Side-chain replacements in a minibinder against a VapC family toxin

The starting design was a helical minibinder of 70 residues, modelled against a type II toxin-antitoxin system VapC family toxin from Bacteria candidate phyla. All structures described here, and all gains, losses and neutral effects, were computational estimates rather than measurements.

Target sequence: MGEIEVRILATLRKYHFVGVDTMGFIYHFEKNENYQPFTTVLFDSIESGAIKAVTSIITLLEVLVRPKKERNKHLVEEYKFLLQTFPNLEMVSLDEKTADIASSLRAEYNIKTGDAFQVASSILAGAKAFVTNEPSLKRIDRLDIIIMKEVLGI

Starting binder sequence: MSEEERRELERKREALLRNVERVKEQRGDYSPEEFERFIRLVERMRDAMREMGLSEEEIDRIIRVLRRML

Predicted starting complex, target first:
Amino acid sequence: MGEIEVRILATLRKYHFVGVDTMGFIYHFEKNENYQPFTTVLFDSIESGAIKAVTSIITLLEVLVRPKKERNKHLVEEYKFLLQTFPNLEMVSLDEKTADIASSLRAEYNIKTGDAFQVASSILAGAKAFVTNEPSLKRIDRLDIIIMKEVLGI
Amino acid sequence: MSEEERRELERKREALLRNVERVKEQRGDYSPEEFERFIRLVERMRDAMREMGLSEEEIDRIIRVLRRML
């Protein structure tokens, strides 16, 4: 409908298969006012099958931290259910191959371990882009990096 | 479908069923609104549950049981 939503959709559809960083899920689940325009289009596109997505099991770890700190049992189970069942979304485990690629990314780009695993998982799965809000990841030239705040112009 | 893919789907199905059982066990910790939100999430994800190998009858039963607990 709006110009921003059209721009977001156009950006995502170029790639057909994207990796999604933990913050994409956090912003969506917590309905972050600044990023929800992006995450709504992103998750609607994944749900409809307009694009496919992959994320690391690190995403599960991270989305459960706040609900567990708050002892919010219903959110813990809701997030688990959602991540297990969301259409066209793969949540992949960490294995030796992922660690090998992640170590190369850390050595070459000096990025944090969690980011390295997320990007490595996306590369291994064959994703063509990685959606994140960490600008430092743009140094990575193994796949295209989509920075949510840049697409939103904020 | 490969045997590895079948085993992964079975693992996903088992995890989902355990998830539903935990929510049922935890019913008393949920407000009616929170519990109904979970039910609506289950209803929304019918296709995913079917892809995991649950029959339409099993899915309907899960939803019906949850709604009776509301």

The binder laid its first two helices across a target helix that included Lys73, His74, Glu77, Glu78, Phe81 and Thr85. Binder residues Leu16, Asn19, Phe38, Leu41, Val42 and Met45 surrounded the target's Phe81, while salt bridges reached the target's Glu47, Lys73, Glu77, Glu78 and Glu90. Each round altered the current lead, which was initially this design.

(1) With Phe38 to Tyr and Val42 to Gly, the binder was predicted to bind far less avidly than the current lead. Both original residues, in helix 2, had rested against the target's Phe81, and the variant could not be placed reliably. A hydroxyl may have suited this nonpolar site poorly, while glycine removes a side chain and tends to destabilise helices; the two effects could not be separated.

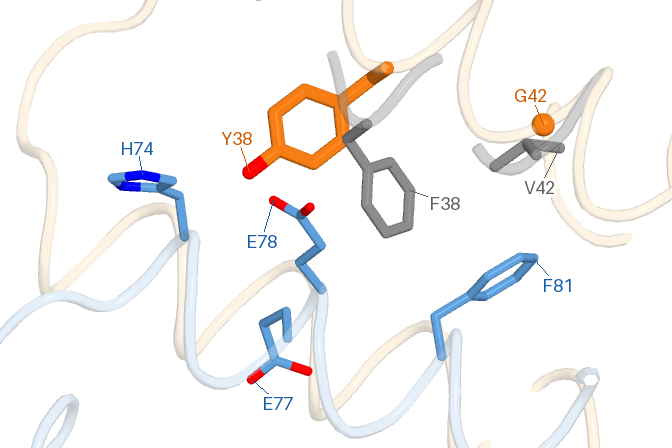
Phe38 to Tyr and Val42 to Gly, overlaid on the earlier pose, with old side chains gray, new ones orange and target His74, Glu77, Glu78 and Phe81 blue. In every panel, a dashed line is a polar contact in that particular model; the description keeps to bonds found in a majority of the models.

(2) When Glu34 to Gln was introduced, the modelled complex was tighter, and this variant became the current lead. Both side chains, in helix 2, hydrogen-bonded to and lay against the target's His74, so the contacts did not explain the gain. Removing a negative charge near the target's Glu77 and Glu78 may have eased repulsion.

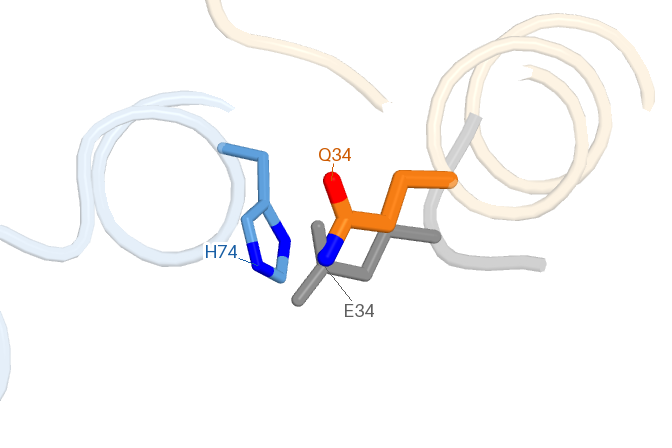
Glu34 to Gln beside target His74.

(3) Ala48 to Gln likely made the design a much looser binder, and was discarded. The helix 2 alanine had touched the target's Thr85; glutamine reached Pro87 as well. The added contact brought no benefit, perhaps because a long polar side chain crowded a space suited to a methyl group.

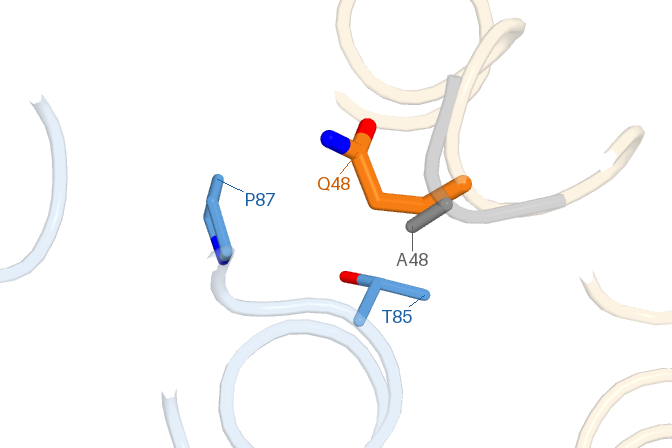
Ala48 to Gln with target Thr85 and Pro87.

(4) The next replacement, Gly28 to Ala, left the binder's predicted hold neither appreciably tighter nor looser, and was not kept. Neither residue, late in helix 1, made sustained contact with the target, and alanine's greater helix propensity brought no evident advantage.

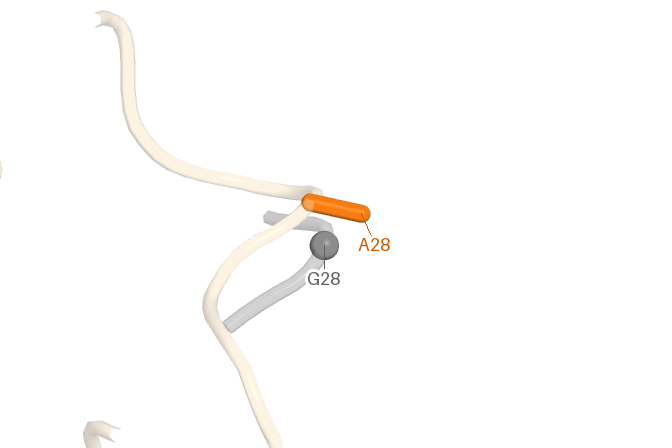
Gly28 to Ala, with no target residue near enough to be drawn.

(5) Under Lys12 to Asn and Ala15 to Thr, the computed interaction was strongly disfavoured. In the current lead, both helix 1 residues had only grazed the target's Gln84. The variant adopted a different pose, in which both new residues met the target's Lys52 and Thr15 hydrogen-bonded to it. These contacts thus belonged to a poorer arrangement, for which neither replacement could be blamed alone.

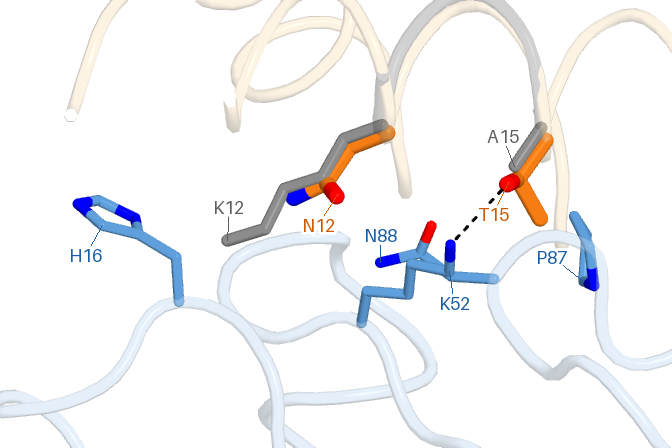
Lys12 to Asn and Ala15 to Thr, with the old binder overlaid on the new pose, near target His16, Lys52, Pro87 and Asn88.

(6) The variant carrying Leu16 to Phe greatly underperformed the current lead in the predictions. Leucine had fitted against the target's Phe81 from helix 1, whereas phenylalanine yielded no dependable binding mode. Both are hydrophobic, so the larger, rigid ring was presumably the wrong shape for the space.

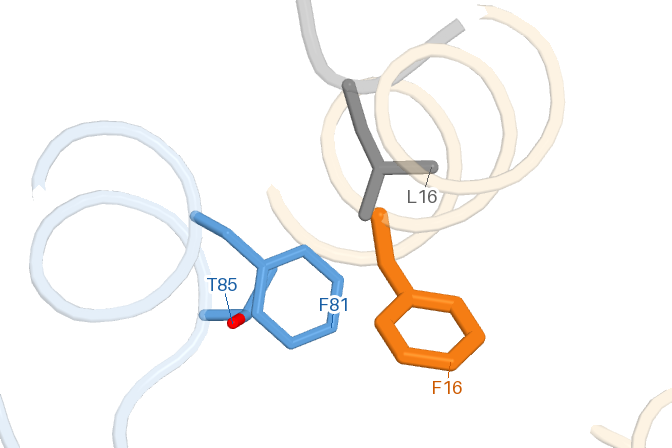
Leu16 to Phe beside target Phe81 and Thr85.

(7) The binder with Asn19 to Leu was expected to bind much less avidly. From helix 1, asparagine had hydrogen-bonded to the target's Glu77 and to the backbone of Phe81, while also lying against that residue. Leucine touched the target's Lys80 and Phe81 but could form neither bond, and binder Gln26 lost contact with target Lys73. The amide probably anchored the helix in a way that hydrophobic contact could not.

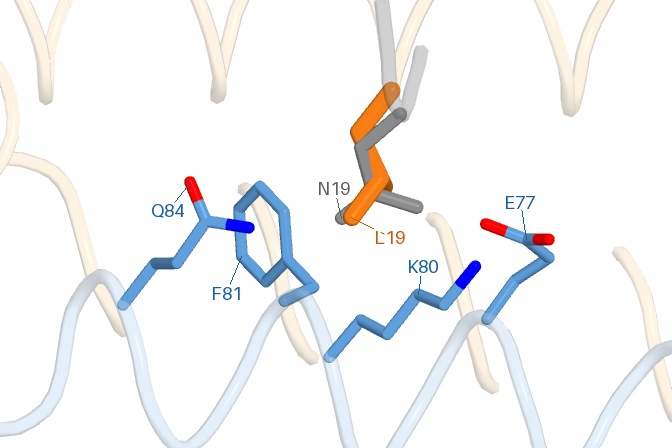
Asn19 to Leu among target Glu77, Lys80, Phe81 and Gln84.

(8) When Val23 to Asp was introduced, the predicted complex was far weaker. Valine, in helix 1, had sat against the target's Glu77, and with aspartate no convincing pose emerged. Placing one carboxylate beside another would plausibly have added repulsion while removing nonpolar packing.

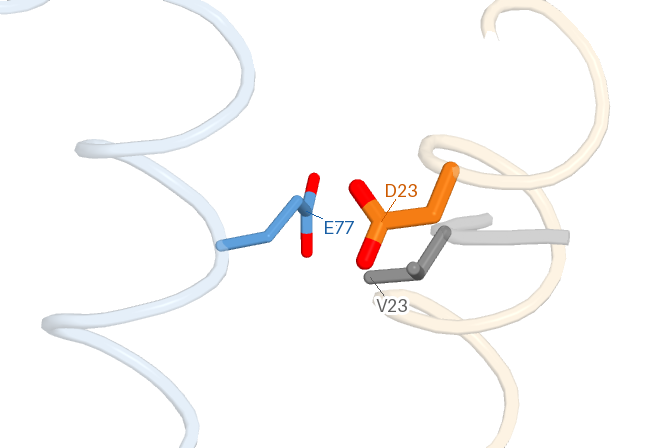
Val23 to Asp, overlaid on the earlier pose, beside target Glu77.

(9) Tyr30 to Trp likely produced a tighter binder, which became the current lead. From the loop between helices 1 and 2, tyrosine had contacted only the target's His74; tryptophan covered Glu77 too. The broader indole ring appeared to make use of additional surface at this end of the interface.

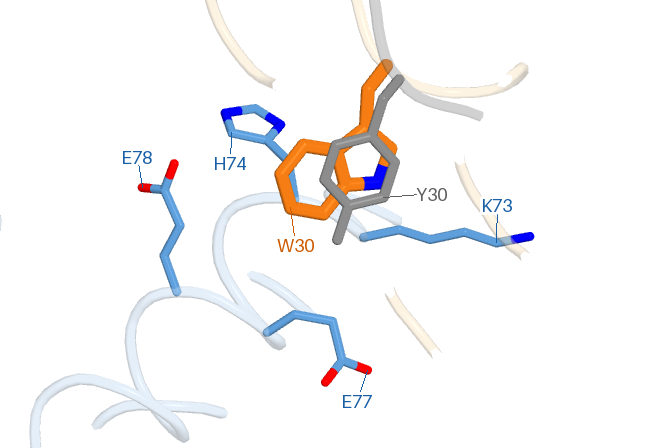
Tyr30 to Trp with target Lys73, His74, Glu77 and Glu78.

(10) The effect of Gln34 to Arg on the binder's modelled hold was negligible, and glutamine stayed. Arginine preserved both the hydrogen bond and the packing with the target's His74. A positive charge seemed to offer nothing beyond removal of the original negative one.

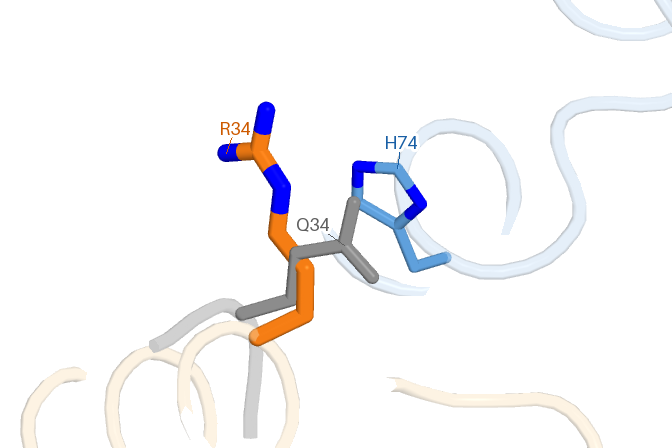
Gln34 to Arg next to target His74.

(11) Under Gln34 to Met, the predicted interaction was essentially unaffected, and the current lead stood. Methionine still lay against the target's His74 but made no hydrogen bond. That bond therefore appeared dispensable, or else was offset by nonpolar contact.

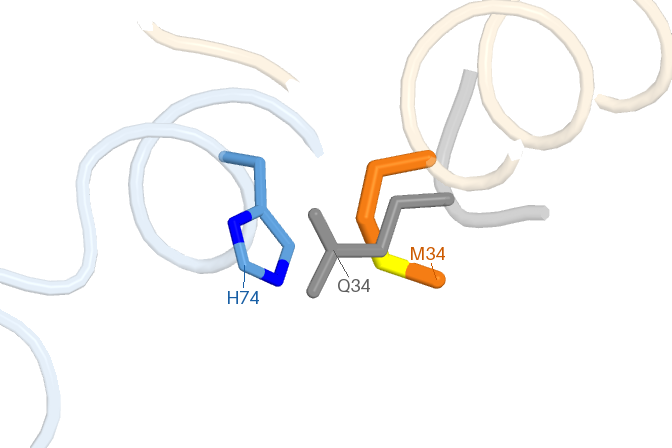
Gln34 to Met alongside target His74.

(12) Arg22 to Thr combined with Leu41 to Phe roughly matched the current lead in the calculations, and was not adopted. In helix 1, threonine still touched the target's Glu77 but gave up arginine's salt bridge to it, along with a potentially repulsive approach to target Lys80. In helix 2, phenylalanine retained leucine's contact with the target's Phe81 but not with Leu82. Either both replacements were mild or their effects cancelled.

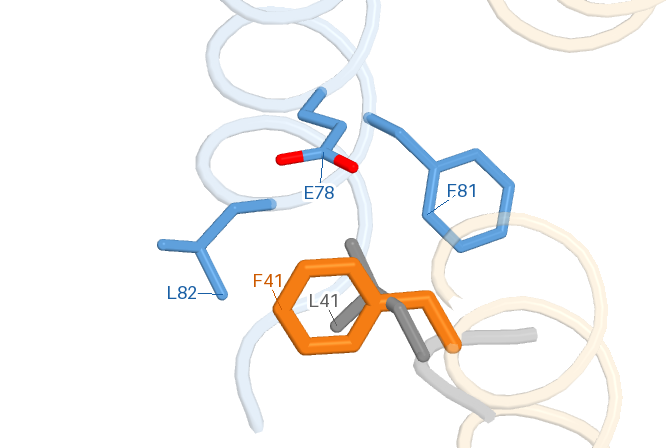
Leu41 to Phe with target Glu78, Phe81 and Leu82.

(13) The binder with Arg37 to Gln was predicted to bind about as avidly as the current lead, so arginine was retained. This helix 2 position stayed against the target's Glu78, exchanging a salt bridge for a hydrogen bond. A neutral donor apparently served that carboxylate about as well as a charged one.

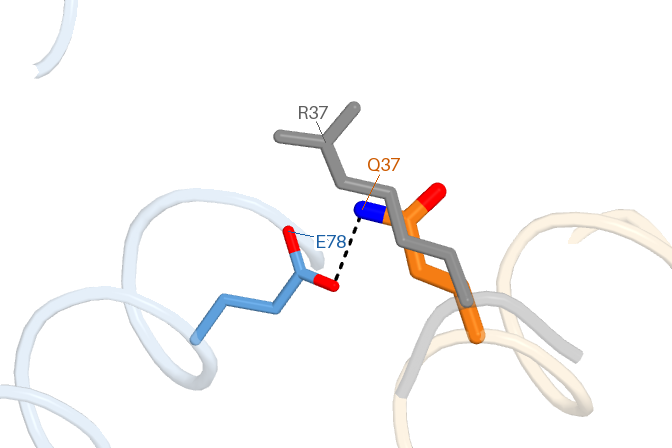
Arg37 to Gln beside target Glu78.

(14) When Glu8 to Arg and Met45 to Phe were introduced together, the computed complex was tighter, and both were carried forward. In helix 1, Glu8 had lacked a persistent partner, whereas arginine lay against the target's Glu90 and formed a salt bridge with it. In helix 2, methionine had touched the target's Phe81, Thr85 and Phe86; phenylalanine contacted Phe81, Leu82, Phe86 and Pro87. Binder Lys12 also gained a salt bridge to target Glu90, while Leu16 lost a backbone hydrogen bond to target Gln84. Complementary charge and fuller hydrophobic packing were both plausible contributors, but neither was tested alone.

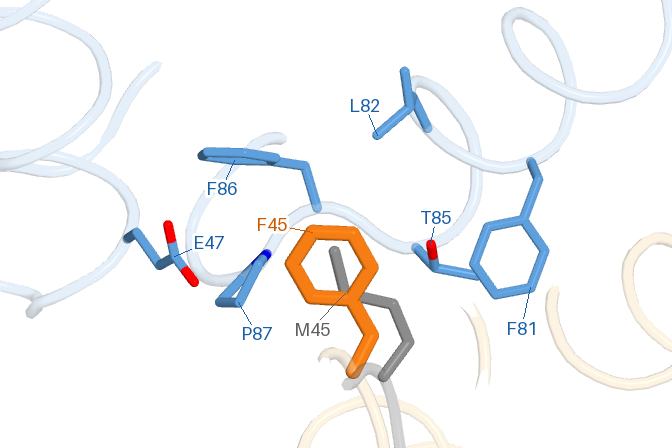
Met45 to Phe among target Glu47, Phe81, Leu82, Thr85, Phe86 and Pro87.

(15) Phe38 to Met with Phe45 to Val likely made a far looser binder, and the pair was dropped. Met38 still met the target's Phe81, but Val45 reached only Phe81 and Thr85, leaving Leu82, Phe86 and Pro87 behind. Binder Asn19 also lost its hydrogen bonds to the backbone of target Glu77 and Phe81. Removing two rings may have left the interface underfilled and unsettled helix 1.

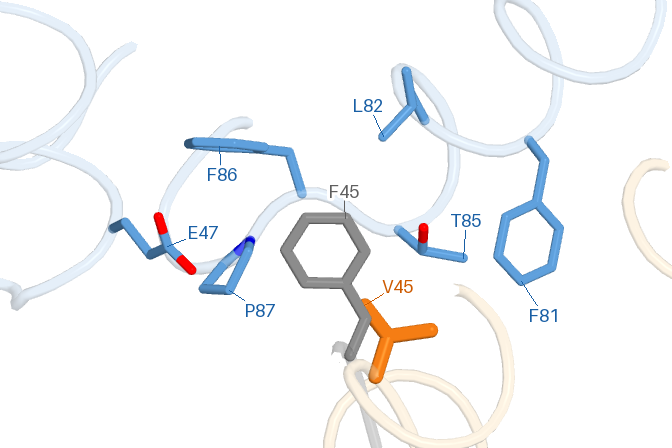
Phe45 to Val with target Glu47, Phe81, Leu82, Thr85, Phe86 and Pro87.

(16) With Gln34 to Phe, the expected hold on the target was about the same, and glutamine again remained. The ring rested on the target's His74 without a hydrogen bond. Since glutamine, arginine, methionine and phenylalanine all behaved alike, the earlier gain here was best read as relief from glutamate's charge.

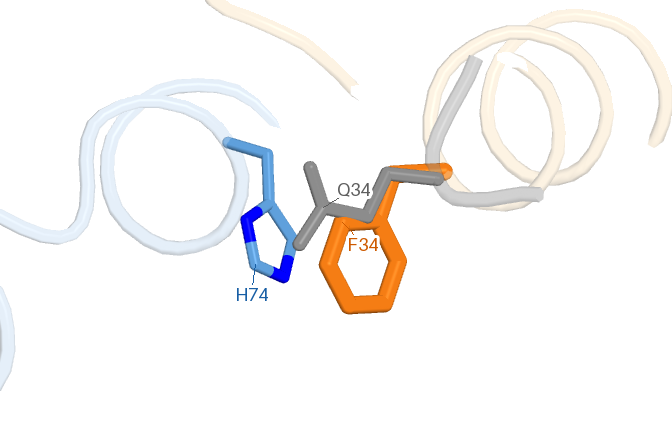
Gln34 to Phe against target His74.

(17) Under Phe38 to Leu and Leu41 to Val, the modelled interaction was heavily disfavoured, and neither was retained. Both smaller residues still touched the target's Phe81, with position 41 trading target Glu78 for Leu82. However, binder Phe45 left target Phe81 and gained contact with Glu47, and Asn19 lost its bond to the Phe81 backbone. The lost volume probably disturbed the whole cluster, although the share due to each replacement was unresolved.

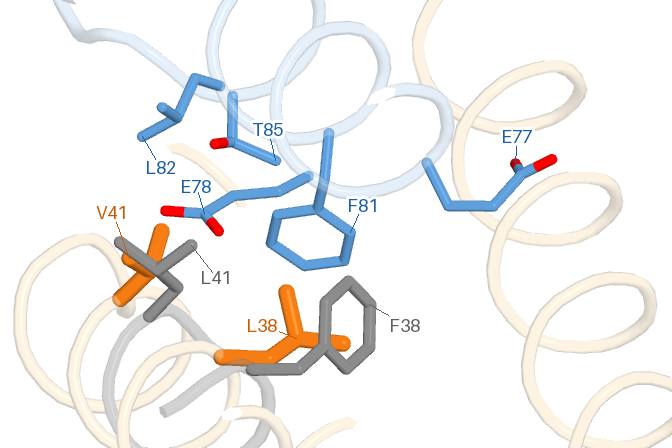
Phe38 to Leu and Leu41 to Val near target Glu77, Glu78, Phe81, Leu82 and Thr85.

The best design overall was that of round 14, carrying Glu8 to Arg, Tyr30 to Trp, Glu34 to Gln and Met45 to Phe. It was predicted to bind far better than the starting design, through a confidently modelled interface.

Final binder sequence: MSEEERRRLERKREALLRNVERVKEQRGDWSPEQFERFIRLVERFRDAMREMGLSEEEIDRIIRVLRRML

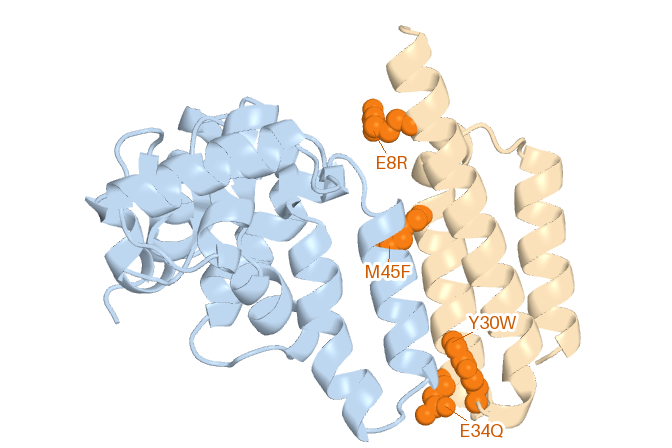
The final complex, with the target pale blue, the binder pale orange and side chains differing from the start as orange spheres.

The predictions favoured a closely fitted hydrophobic cluster around the target's Phe81, formed by binder Leu16, Phe38, Leu41, Val42 and Phe45, with Asn19 supplying hydrogen bonds alongside. Every variant that replaced Phe38 fared badly, although each carried a second replacement. Nearby, a small residue at binder position 48 suited the target's Thr85, and nonpolar Val23 suited the space beside target Glu77.

Towards the edges, the models favoured a broad aromatic residue at binder position 30, over the target's His74 and Glu77, and accepted each non-acidic residue tried at 34. Arginine or glutamine at 37 served the target's Glu78. Arg8 and Lys12 complemented target Glu90, though Arg8 was assessed only together with Phe45. On this computed evidence, a binder should avoid acidic residues at 23 and 34, added bulk at 16 and 48, loss of the amide at 19, and paired reductions in side-chain size around the target's Phe81.